Antibody Fv mutants against methylthioribose kinase

The target was methylthioribose kinase from Bacillaceae: MIQRFILLGEGYTDLYELFEIARTNQRRLLRLVQLDTVISGQKKSSLVVILQPAEPGKLMPLYLSLEGVYPPEEKETERYQLFEQLSHELDAPIHRLEVKPSADFNELELYFQYVIGVLRLNRFIPPLQ

The starting Fv, with its heavy chain (HC) and light chain (LC) each numbered sequentially: VH: QVQLVQSGAEVKKPGASVKVSCKASGYDIVLYNMHWVRQAPGQGLEWMGRIDPLQGETKYAPRLQDRVTMTRDTSTSTVYMELSSLRSEDTAVYYCARLGSSDMGEGDYWGQGTTVTVSS VL: DVVMTQSPLSLPVTLGQPASISCKSSQSLKFTSGKNGLNWFQQRPGQSPRRLIYEASNRASGVPDRFSGSGSGTDFTLKISRVEAEDVGVYYCMQDYKDPYTFGQGTRLEIK

However plausible, the structures and binding effects below were all computed, and none was measured.

Per the model, LC D99K appeared to compromise binding severely relative to the starting design, the first incumbent. The CDR-L3 aspartate had rested against target H88; with lysine there, the complex could not be placed reliably. Reversing the charge and lengthening the side chain may both have been disruptive, but there were no trustworthy new contacts to check. The mutation was dropped.

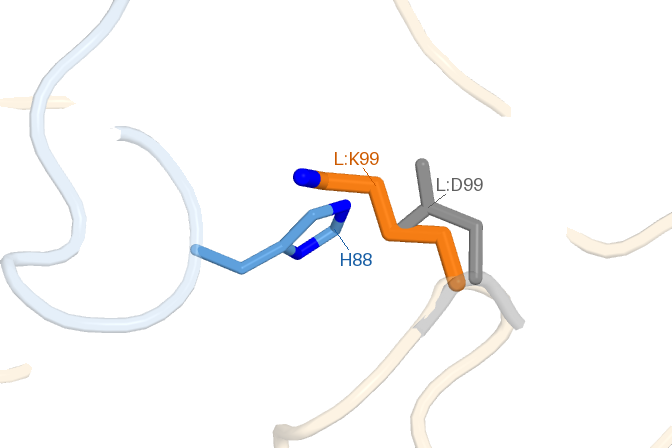
LC D99K laid onto the earlier pose beside target H88, with the old side chain gray, the new one orange and the target blue. Throughout, dashed lines are the polar contacts of just the one model drawn; the text goes by what most predictions agree on, which may be fewer bonds.

The HC V30T mutant was predicted to bind more strongly than the incumbent. In CDR-H1, valine had held target R31 through a backbone hydrogen bond alone. Threonine kept that bond and added another from its side chain, while LC K35 settled against target E89 and LC Y101 against target H88. Threonine has nearly the shape of valine, so its hydroxyl probably gave the arginine a polar partner at little steric cost. This mutant became the incumbent.

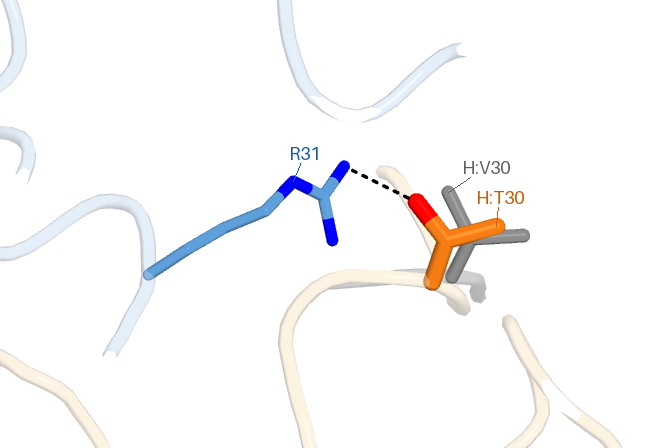
HC V30T beside target R31.

HC S102F — computed call: no real difference. The CDR-H3 serine had made a backbone-to-backbone hydrogen bond with target R27. Phenylalanine instead lay against target Q26, L29, L90 and A92. Covering that largely nonpolar patch may have roughly repaid the lost bond. Serine was retained.

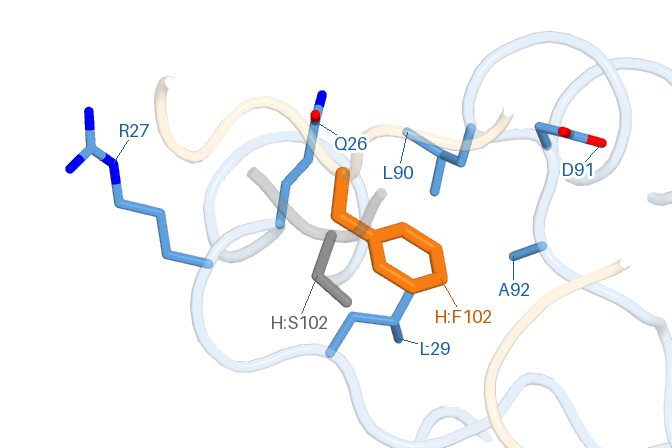
HC S102F among target Q26, R27, L29, L90, D91 and A92.

After HC M104L, the binder was expected to show about the same affinity as the incumbent. This CDR-H3 methionine had only grazed target Q26, and leucine made fuller contact with it. A closer fit between a hydrocarbon side chain and a polar glutamine was apparently worth little, and the mutation was not kept.

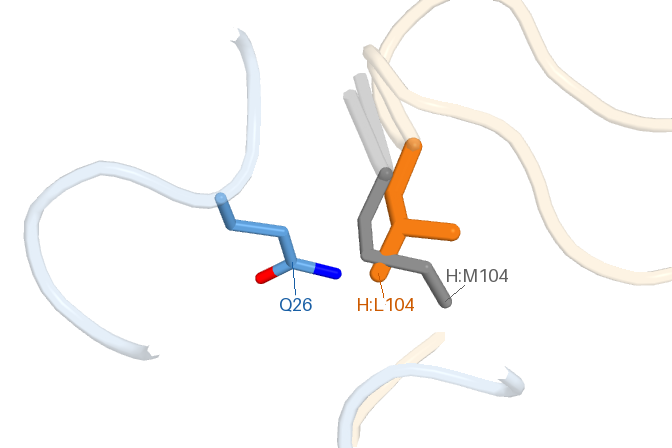
HC M104L next to target Q26.

Binding was modelled for HC L31D, which neither helped nor hurt appreciably. The CDR-H1 leucine had leaned on target L30, whereas aspartate formed a salt bridge with target R31. Meanwhile, HC T30 lost its side-chain hydrogen bond to the same arginine. The two neighbors may have competed for one partner, leaving the new charge pair merely to offset the losses. The incumbent stood.

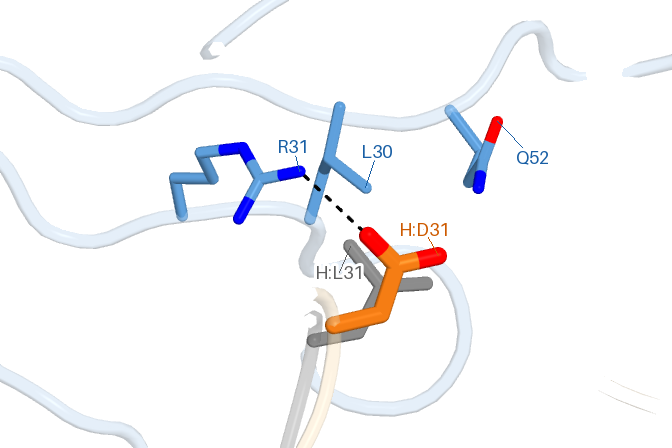
HC L31D with target L30, R31 and Q52.

HC M104R was flagged as tighter than the incumbent in the prediction. Arginine pressed against target Q26, which methionine had scarcely reached, although LC K35 lost its salt bridge to target E89. Leucine had also packed against Q26 without a benefit, so that contact alone did not explain the gain. Arginine's long reach and hydrogen-bonding tip may have suited the surroundings better. The mutation was carried forward with HC V30T.

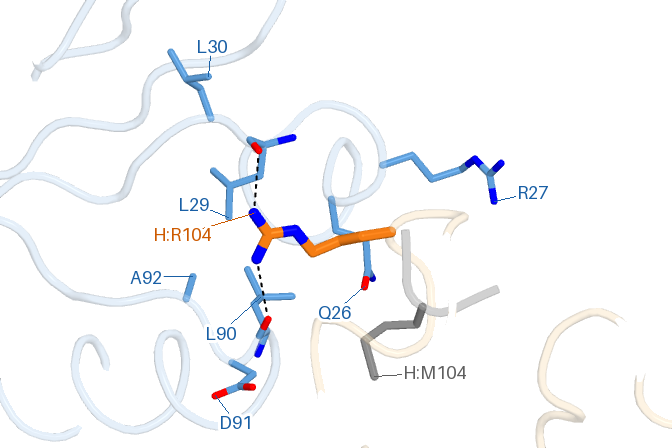
HC M104R overlaid in the new pose, near target Q26, R27, L29, L30, L90, D91 and A92.

Per the calculation, HC D52L appeared to weaken binding greatly. The CDR-H2 aspartate had sat against target P93 and hydrogen-bonded to target H95. The leucine mutant yielded no dependable bound structure. Leucine is similarly branched, but its side chain cannot hydrogen-bond, which suggested that the polar link to the histidine mattered. Aspartate stayed.

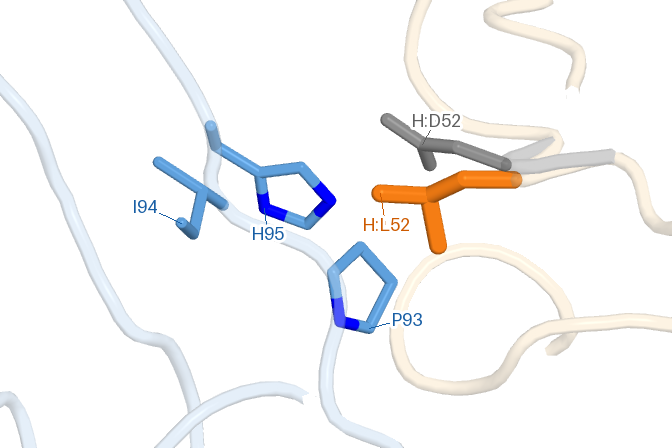
HC D52L laid onto the earlier pose beside target P93, I94 and H95.

The HC D103K mutant was predicted to bind about as strongly as the incumbent. In CDR-H3, aspartate had contacted target Q26 and formed a salt bridge with target R27. Lysine instead lay along target E89 and L90 and donated a hydrogen bond to the E89 backbone, while LC Y101 lost both its packing and its hydrogen bond with target H88. Moving from a basic partner to an acidic one seemed to accommodate the reversed charge without a net gain. The mutation was set aside.

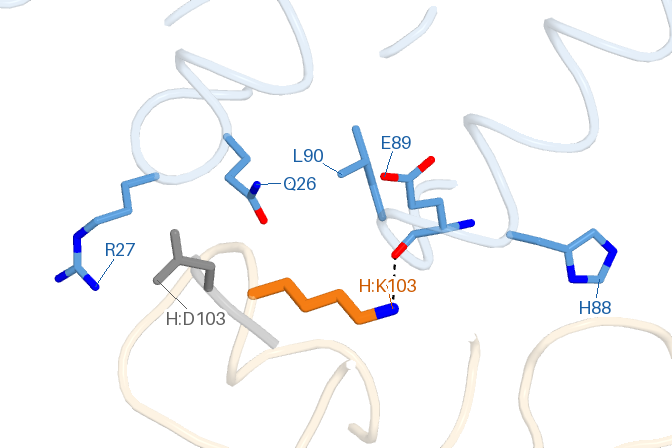
HC D103K with target Q26, R27, H88, E89 and L90.

HC L54I — predicted call: worse. The CDR-H2 leucine had fitted against target H95 and F124. Isoleucine kept F124 and reached target R123 but gave up H95. Since the two side chains are the same size and both nonpolar, the likely cause was shape, with branching nearer the backbone fitting the histidine less well. Leucine was retained.

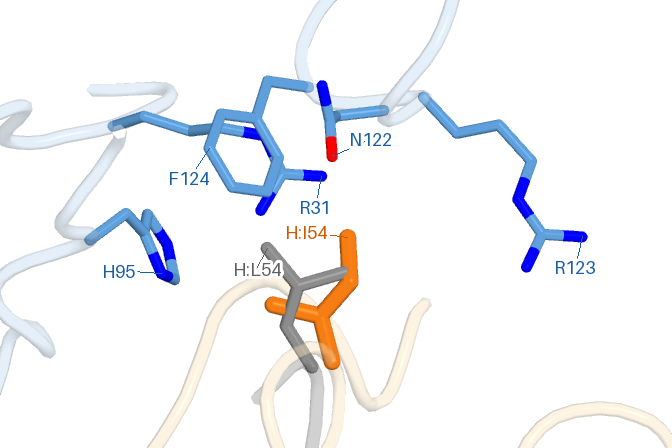
HC L54I among target R31, H95, N122, R123 and F124.

After LC D99N, the binder showed a large loss in computed affinity relative to the incumbent. Aspartate by then only brushed target H88, and asparagine only brushed target D91. Yet the binder shifted on the target, losing the backbone hydrogen bond from HC G100 to target D91, along with the packing of HC R104 against target Q26 and of LC T32 against target L82. Both asparagine and lysine removed the negative charge here, so that charge may have helped set the binding orientation. The sparse direct contacts did not reveal how. The mutant was rejected.

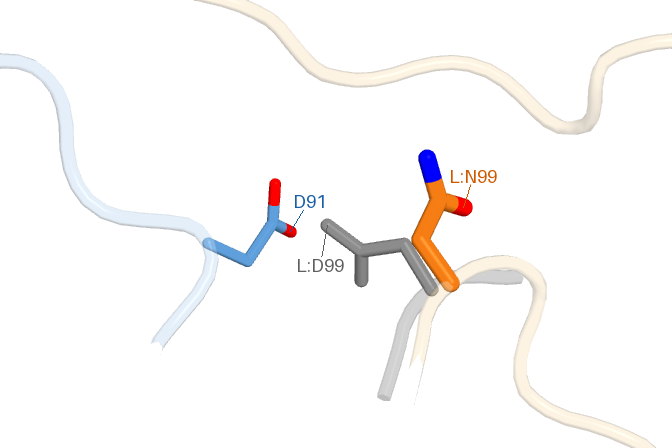
LC D99N overlaid in the new pose, near target D91.

Binding was computed for HC D52Y, which hurt it badly. Tyrosine still touched target P93 but lacked aspartate's hydrogen bond to target H95, and LC T32 lost a hydrogen bond to target Q85. Together with the leucine result, this suggested that the position needed a compact hydrogen-bonding partner for the histidine, and that covering the proline was not enough. The incumbent was unchanged.

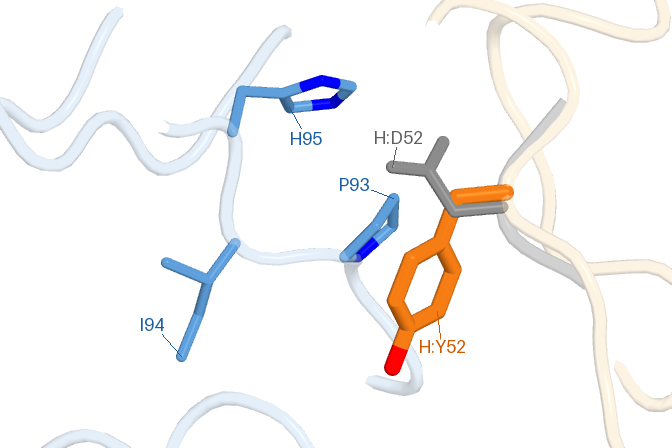
HC D52Y beside target P93, I94 and H95.

HC G100L was flagged as essentially indistinguishable from the incumbent in the model. The CDR-H3 glycine had hydrogen-bonded through its backbone to target D91. Leucine packed against that residue instead, and HC D103 gained a backbone hydrogen bond to target Q26. The loop seemed to have room for a side chain, with one backbone bond perhaps compensating for the other. Glycine was kept.

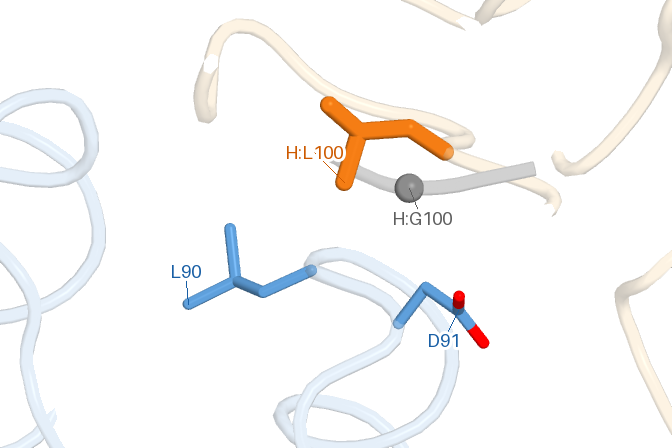
HC G100L next to target L90 and D91.

Per the prediction, HC R104D + LC T32V appeared to compromise binding. At HC 104, arginine's contact with target Q26 gave way to packing and a salt bridge between aspartate and target R27, and HC S101 gained a backbone hydrogen bond to Q26. In CDR-L1, valine preserved threonine's contact with target L82 and its backbone bond to target Q85 but, lacking a hydroxyl, lost the side-chain bond to Q85. Either mutation or both could have caused the decline, and the new salt bridge did not prevent it. Neither was kept.

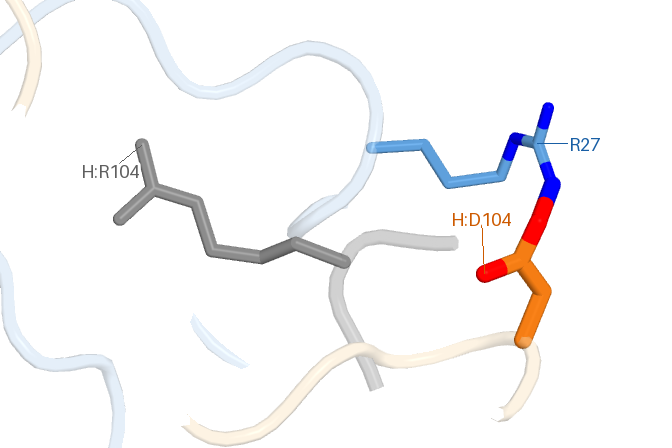
HC R104D overlaid in the new pose, beside target R27.

The HC N33Y + LC D96L mutant was predicted to bind more strongly than the incumbent. In CDR-H1, asparagine had hydrogen-bonded to target D91 and touched target P93; tyrosine gave up the bond and spread across the target loop at D91, A92 and P93. In CDR-L3, leucine made only glancing contact with target H88, as aspartate had. Elsewhere, HC R104 gained a hydrogen bond to the backbone of target L30 and contact with target L90, while HC G100 lost its backbone bond to D91. Broader aromatic packing and a better-seated arginine were plausible explanations, but neither mutation was tested alone, so neither could be credited. Both were carried forward.

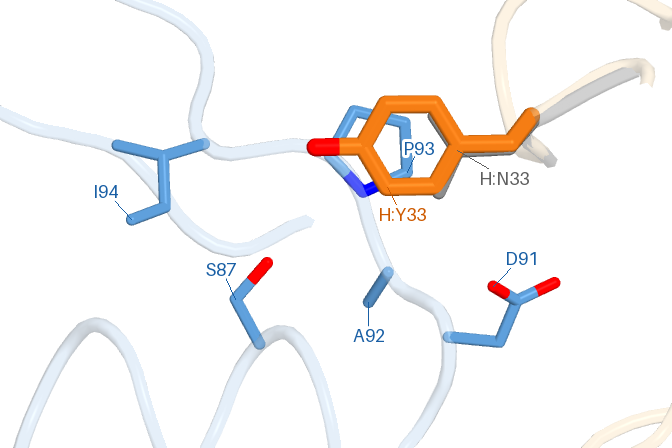
HC N33Y with target S87, D91, A92, P93 and I94.

The best design overall was HC V30T + HC N33Y + HC M104R + LC D96L. It was predicted to bind far better than the starting design, and its interface was modelled with confidence.

Its sequence: VH: QVQLVQSGAEVKKPGASVKVSCKASGYDITLYYMHWVRQAPGQGLEWMGRIDPLQGETKYAPRLQDRVTMTRDTSTSTVYMELSSLRSEDTAVYYCARLGSSDRGEGDYWGQGTTVTVSS VL: DVVMTQSPLSLPVTLGQPASISCKSSQSLKFTSGKNGLNWFQQRPGQSPRRLIYEASNRASGVPDRFSGSGSGTDFTLKISRVEAEDVGVYYCMQLYKDPYTFGQGTRLEIK

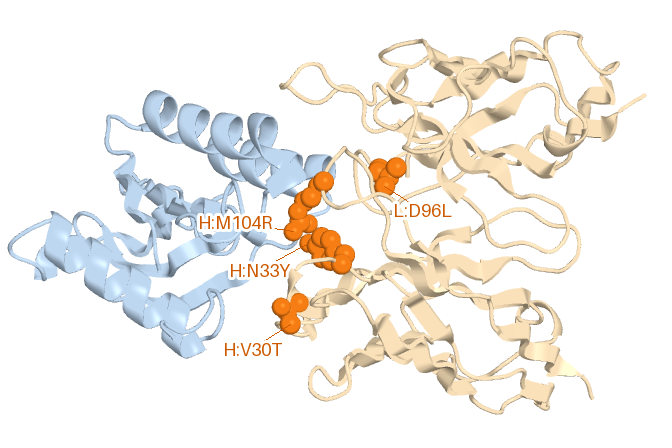
The whole final complex, with the target pale blue, the binder pale orange and the side chains that differ from the start as orange spheres.

Overall, the predictions favored a binder that covered the target from the helix bearing Q85, H88 and E89, across the D91–P93 loop, to the strand at H95. On the helix, they favored aromatic rings at LC F31 and Y101, with hydroxyls at LC T32 and S33 bonding to target Q85 and E89. Over the loop, the best design used HC H35 to hydrogen-bond to target D91 and HC Y33, tested only alongside LC L96, for packing. At target H95, the preference was for a short acid at HC 52 and leucine at HC 54. Along target Q26–R31, it was for a small hydroxyl side chain at HC 30 and arginine at HC 104, which in the final model bonded to the backbone of target L29, L30 and D91.

The predictions argued most strongly against neutralizing or reversing the charge of LC D99, despite its slight direct contact, and against nonpolar or bulky replacements for HC D52. They also disfavored isoleucine at HC 54 and the pair HC R104D + LC T32V. HC positions 31, 100, 102 and 103 tolerated the mutations tried, but at each one new contacts came at the cost of old ones and brought no predicted gain.